# Side-chain swaps in a minibinder against an AAA-type ATPase domain

The site posed a mixed chemical problem: a binder had to cover aliphatic and aromatic side chains while accommodating the lysines, amides and hydroxyls among them, which are costly to strip of water. The target was an ATPase AAA-type core domain-containing protein from the Terrabacteria group, and the binder was a 92-residue minibinder. All structures and outcomes were computed from models of the interface, not measured.

Target sequence: MINFFKYLDQQSSEDKRAFIVHYPAKSGKTSFAKRAAAQRAGIYYLDLQQAFIKQPDLPKITQCGFGFLKEYLLGLQVTEEFILIDNPDFLFNTWKPEDKQALLHWMKVQLRSPGVTEKTFAFFIQSDEILATAQFNNSSGQPRILPLNEFEAI

Starting binder, the first lead: MNYTLEEISELIRDGKYVFLISAVEKIEDKELLAQVVKKLFEVADTDPADARVLFNIARMILRDFGIDDEELIKRLVVDGKRRFGPSFTLNN

Modelled complex:
Amino acid sequence: MINFFKYLDQQSSEDKRAFIVHYPAKSGKTSFAKRAAAQRAGIYYLDLQQAFIKQPDLPKITQCGFGFLKEYLLGLQVTEEFILIDNPDFLFNTWKPEDKQALLHWMKVQLRSPGVTEKTFAFFIQSDEILATAQFNNSSGQPRILPLNEFEAI
Amino acid sequence: MNYTLEEISELIRDGKYVFLISAVEKIEDKELLAQVVKKLFEVADTDPADARVLFNIARMILRDFGIDDEELIKRLVVDGKRRFGPSFTLNN
């Protein structure tokens, strides 16, 4: 069992600072992410689906592939170092496999601190054949794609 | 929540898919959900640019809300594979 906050602290020393937490729908991902943001400063909770609903001038989601999401996340005006992205599945479910592979490549290779961003992004997703089955590690050998039940309750 | 098929159909026709997904998640009436799936297929037949998103929402409804309509599931899978490739299934 991994302590989520210690895991986040390790990400502050990484140059590639993104990871995926996956678990089935309606299984506690939202309450976990909200509790994490409530228990510790420096964690911003983002409900991506609600963010899109509240911004009606955003493009139609069929036009919001990986490139759009990348620019949206890098453009966020928040002070917190850690951004927990909940409910992205409405968008990911519209993507072609190429967009999902591009997200994984960005997370694995291109997303760098301090050169690209000083933020760490955590995606809280449902099970996904491409995103939830990828395998790569941080510099400490910890997985960066892992199920919610690997974390201790908070 | 008392959504009507007319209200949902308007969201589909207007391409307001994030609002559509949010509304569908609040519908408990399984007969209405089945009607929404039928409407999604109908619109997908006339809007090939959005057909993948429309089929993906139909799949979400059939998979996640306990709609055991054998004909709708068969249509999703058969037509989905024809349009989007053999990897298109109810669970993917």

## V18M

Binder V18, in helix 2, sat against target I53 and F90. Following V18M, the complex was predicted to be far less stable than with the starting design. The mutant could not be placed reliably, perhaps because the longer methionine did not fit a space suited to compact valine.

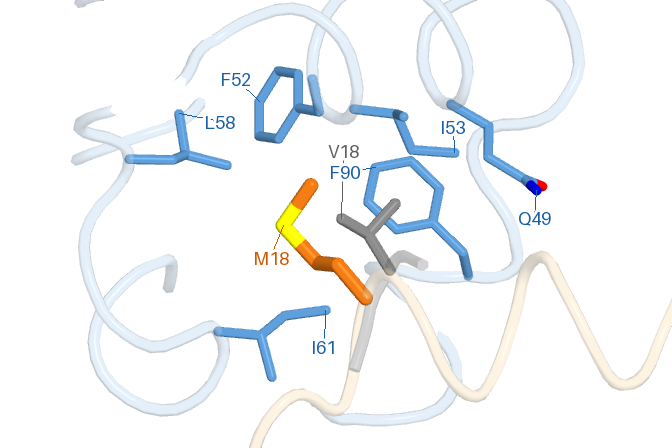
Binder swap V18M, with the old side chain gray, the new one orange and target residues, including I53 and F90, blue. Only one of the repeated predictions is pictured each time, with dashes for its possible hydrogen bonds; the text counts only contacts that most of the models share.

## R52Y

Binder R52, in helix 4, only grazed target K96. For R52Y, the model expected binding to rise, and this mutant became the current lead. Y52 lay against target W95 and K96 and hydrogen-bonded to the W95 backbone, while binder N56 gained packing against target N93. The flat ring probably offered a better contact surface than arginine, without putting positive charge beside a lysine.

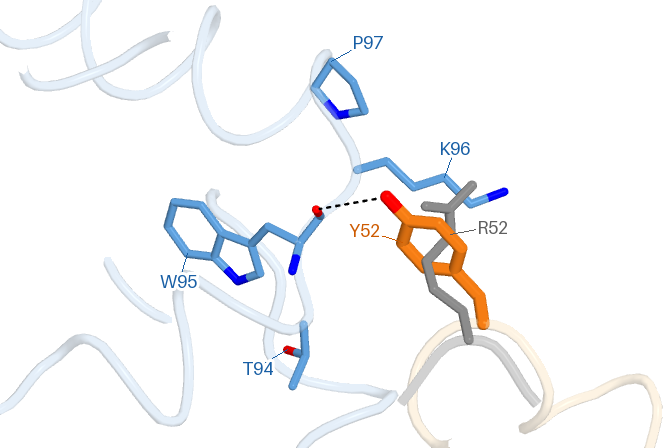
R52Y beside target T94, W95, K96 and P97.

## Y52M

Methionine replaced the binder tyrosine that met target W95 and K96. Note: Y52M was expected to weaken the complex greatly, so tyrosine stayed. No dependable binding geometry emerged, suggesting that a flexible hydrophobic chain could not stand in for the ring and its hydroxyl.

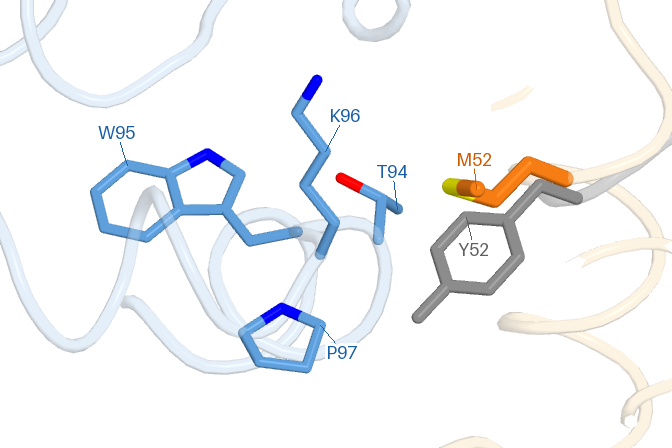
Y52M beside target T94, W95, K96 and P97.

## I21V

Binder I21, in helix 2, rested on target F90. Predicted affinity after I21V was sharply reduced, and the swap was dropped. The binder's placement became uncertain. Valine is just one carbon smaller, so reaching the phenylalanine may have required isoleucine's full length.

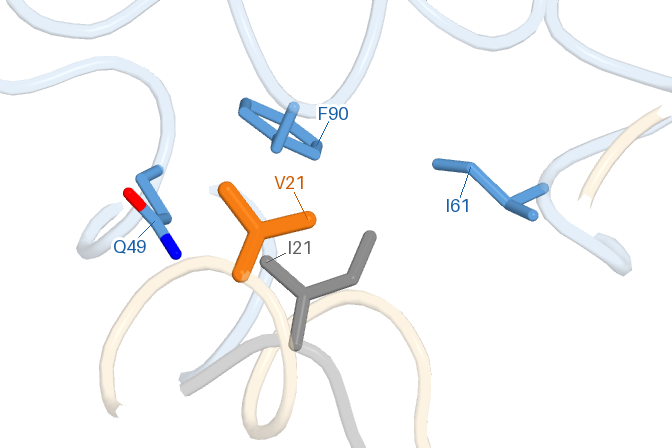
I21V with target Q49, I61 and F90.

## V53H

Binder V53, in helix 4, nestled against target T62 and T94. With V53H in place, the modelled target was engaged far worse than by the current lead. No trustworthy arrangement was found; a larger, polar ring plausibly fitted the threonines less well than valine's methyl groups.

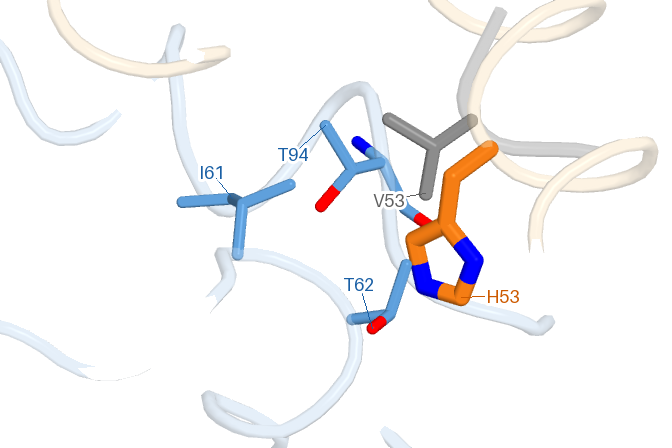
V53H with target I61, T62 and T94.

## Y17V

Binder Y17, in helix 2, spanned target K60, I61 and T62. Following Y17V, the computed complex was much less stable, and tyrosine was retained. The model could not settle on a binding mode. Valine was probably too small to cover this stretch.

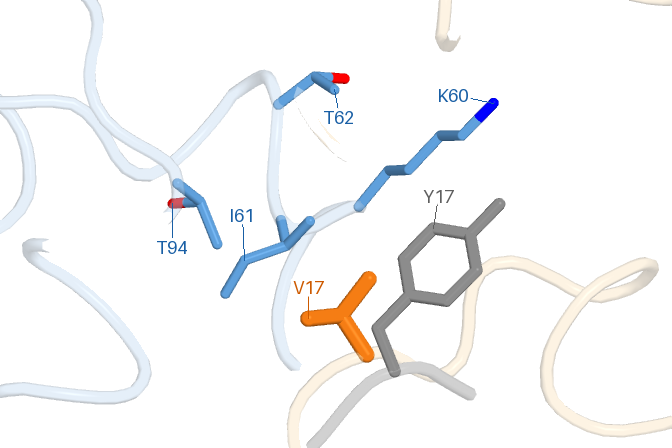
Y17V with target K60, I61, T62 and T94.

## E25D

Binder E25, in helix 2, hydrogen-bonded to target Q49. For E25D, the model expected binding to fall, leaving the current lead in place. D25 lost that bond and merely brushed target K26. Since the charge was preserved, the shorter reach was the likely cause.

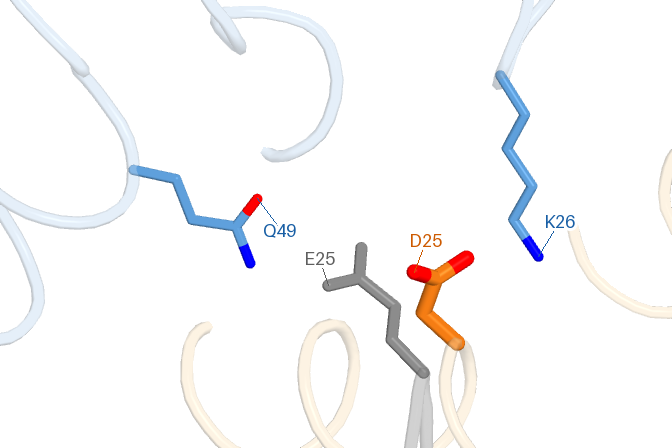
E25D with target K26 and Q49.

## D50L

Binder D50, in helix 4, formed a salt bridge with target K60. D50L was expected to weaken the complex severely and was discarded. The mutant had no reliable docked position. Leucine cannot pair with lysine, which presumably left the target's charge without a partner.

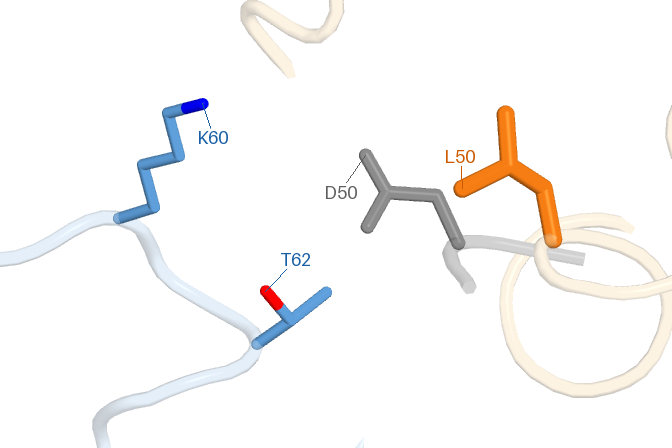
D50L with target K60 and T62.

## V53S

Serine replaced the binder valine lying against target T62 and T94. Predicted affinity after V53S was greatly reduced, so valine remained. The bound geometry was unresolved. With both a smaller and a larger polar residue faring badly, this position seemed to need compact, nonpolar packing.

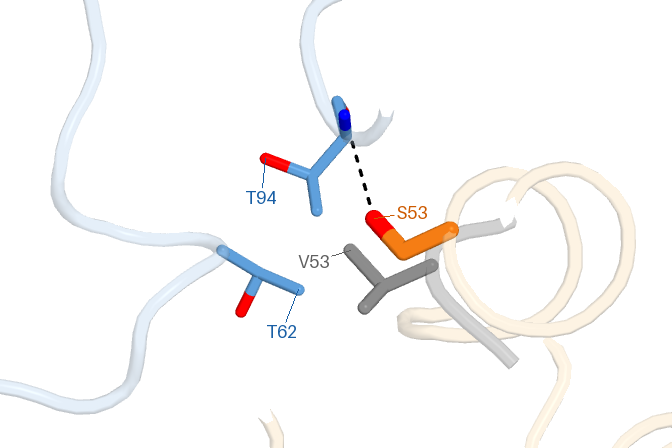
V53S with target T62 and T94.

## I21P

Proline replaced binder I21, the helix 2 contact with target F90. With I21P in place, predicted engagement was far poorer than for the current lead. No credible placement resulted. Like valine, proline lacks isoleucine's reach, and its missing backbone NH may also have disturbed the helix.

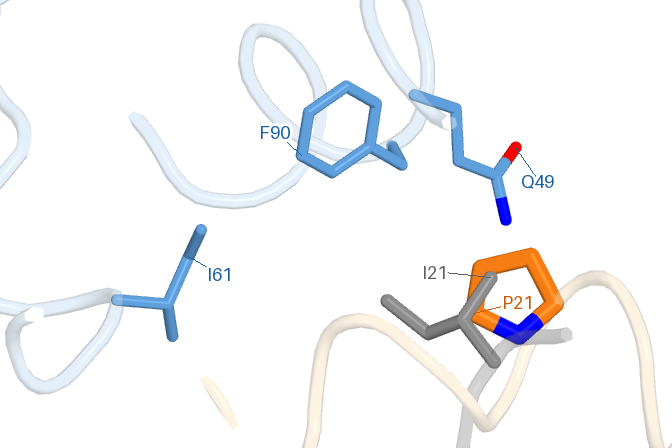
I21P with target Q49, I61 and F90.

## F19I

Binder F19, in helix 2, leaned on target I53. Following F19I, the complex was predicted to be about equally stable, and the current lead kept phenylalanine. I19 made no consistent target contact. Binder V18 gained packing against target I61, while binder N56 lost its packing against target N93. Either these shifts balanced out or the ring had contributed little.

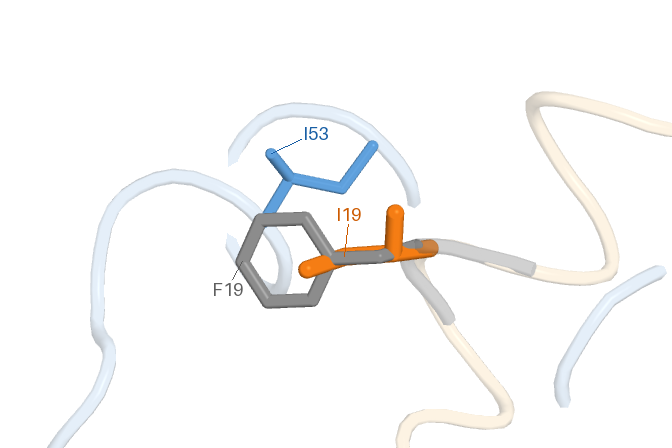
F19I beside target I53.

## N56E

Binder N56, in helix 4, lay against target N93 and T94 and hydrogen-bonded to the N93 backbone. For N56E, the model expected binding to fall steeply, and the swap was set aside. The mutant's position on the target was uncertain. A negative charge may have been poorly tolerated near backbone carbonyl oxygens.

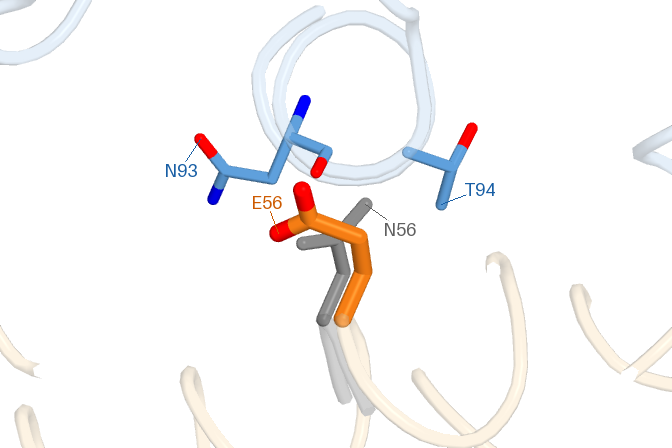
N56E with target N93 and T94.

## M60V

Binder M60, in helix 4, had no persistent contact with the target. Note: M60V was expected to strengthen the complex, and it joined R52Y in the current lead. V60 settled against target N93. A short, branched side chain probably presented a steadier surface than mobile methionine.

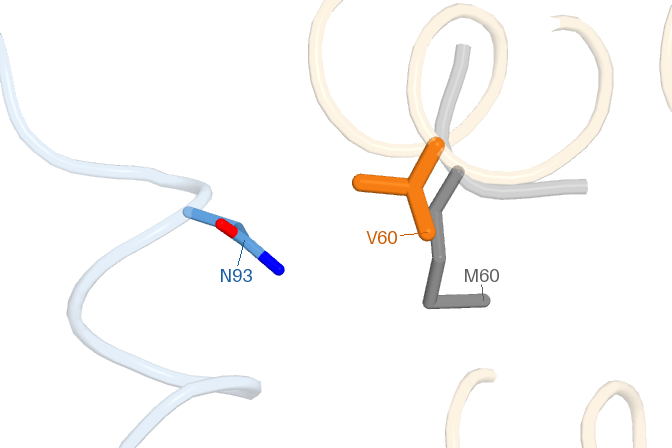
M60V beside target N93.

## Y52K

In the current lead, binder Y52 rested against target K96. Predicted affinity after Y52K was drastically reduced, so tyrosine stayed. The model gave no convincing complex. Lysine put positive charge back beside K96, although the result with neutral methionine suggested that losing tyrosine was damaging in itself.

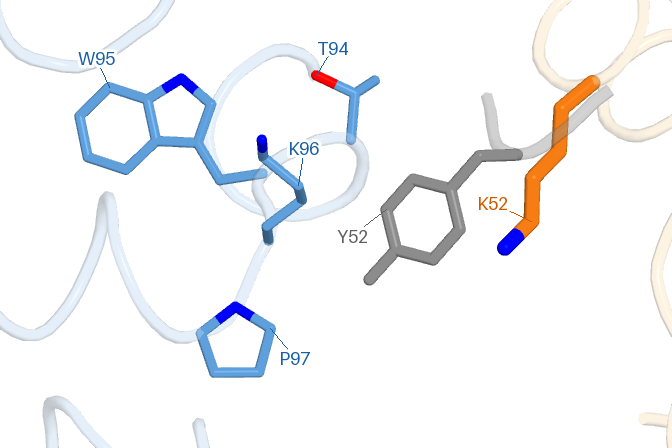
Y52K beside target T94, W95, K96 and P97.

## N56Q

Binder N56 now contacted target N93 and T94, with its hydrogen bond going to the T94 backbone. With N56Q in place, the target was predicted to be engaged better than by the current lead, and the swap was carried forward. Q56 kept only the packing against T94, so the contacts did not explain the gain. Glutamine's similar size to glutamate did point to charge as the problem with N56E.

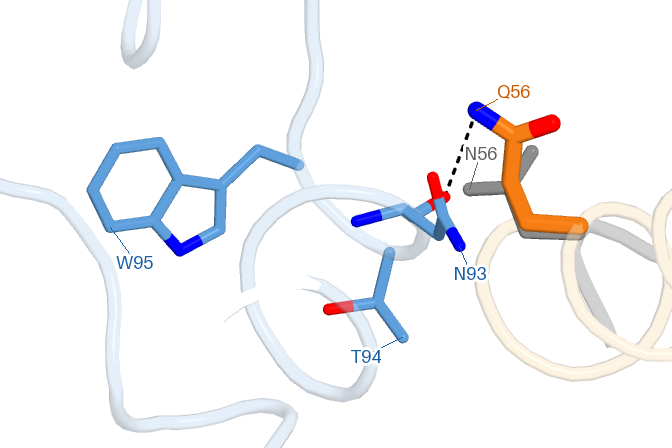
N56Q with target N93, T94 and W95.

## Q56S/N92Q

Binder Q56 sat against target T94, while binder N92, in a loop, skimmed target E129. Following Q56S/N92Q, the modelled complex was more stable, and both swaps entered the current lead. S56 lightly touched target N93 and T94, as Q92 did target P97 and E129. These faint contacts offered no clear explanation, and neither swap could be credited alone.

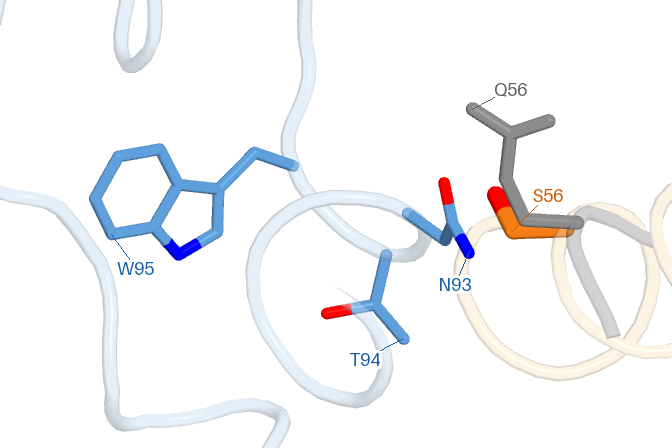
Q56S with target N93, T94 and W95.

## S56T/N91Q

Binder S56 grazed target N93 and T94, and binder loop residue N91 grazed target E129. For S56T/N91Q, the model expected binding to hold roughly level, and neither swap was adopted. T56 made firmer contact with T94, plausibly through its added methyl group, while Q91 remained at the fringe of E129. The extra packing brought no evident net benefit in this pair.

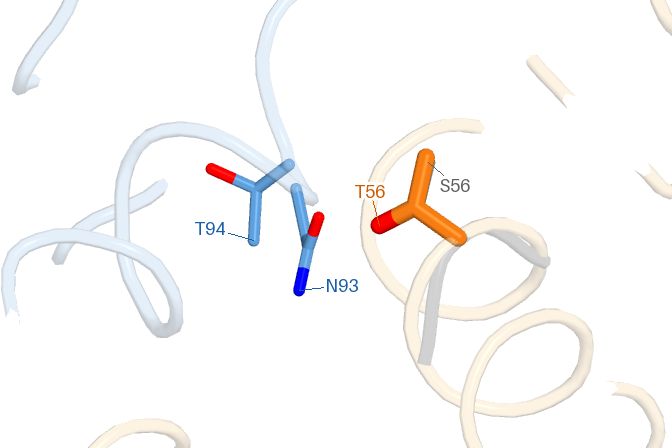
S56T with target N93 and T94.

## S22A

Binder S22, in helix 2, made glancing contact with target Q49 and I53. S22A was expected to leave the complex essentially unchanged, and serine was kept. A22 brushed the same residues, while binder D50 lost its packing against target T62. The serine hydroxyl apparently mattered little.

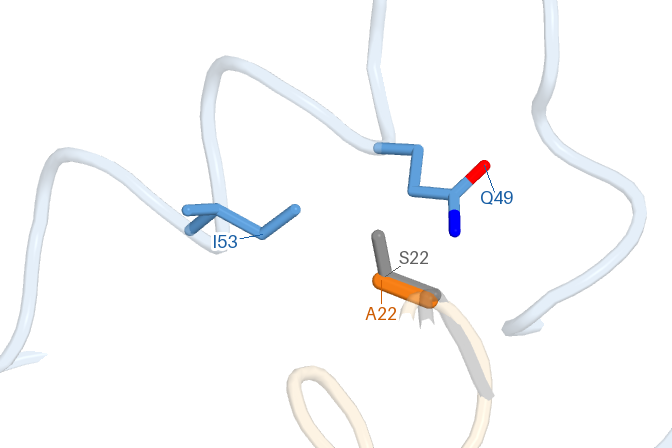
S22A with target Q49 and I53.

## The resulting design

The best design overall carried R52Y/N56S/M60V/N92Q. It was predicted to bind far better than the start, with a confidently modelled interface.

Final sequence: MNYTLEEISELIRDGKYVFLISAVEKIEDKELLAQVVKKLFEVADTDPADAYVLFSIARVILRDFGIDDEELIKRLVVDGKRRFGPSFTLNQ

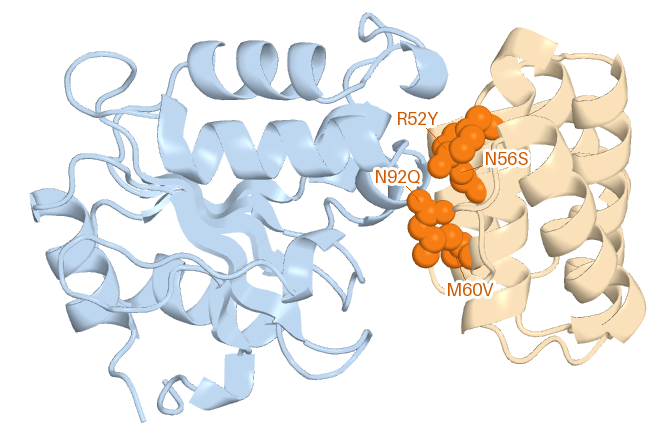
The whole final complex, with the target pale blue, the binder pale orange and side chains that differ from the start as orange spheres.

## What the predictions favored

Binder helices 2 and 4 carried the interface. On helix 2, the predictions favored a broad aromatic Y17 across target K60, I61 and T62, a compact V18 against target I53 and F90, and a full-length I21 against F90. Glutamate at binder position 25 supplied the reach to hydrogen-bond with target Q49. Positions 19 and 22 each tolerated the one swap tried.

On helix 4, they favored an acidic D50 paired with target K60, tyrosine at 52 against target W95 and K96, and small branched hydrophobes at 53 and 60, with V53 meeting target T62 and T94 and V60 meeting target N93. Binder position 56 accepted several neutral polar residues.

The predictions argued against shortening binder residues 17, 21 or 25, lengthening 18, putting proline at 21 or removing the charge at 50. They also disfavored flexible chains at 52, polar groups at 53 and a negative charge at 56.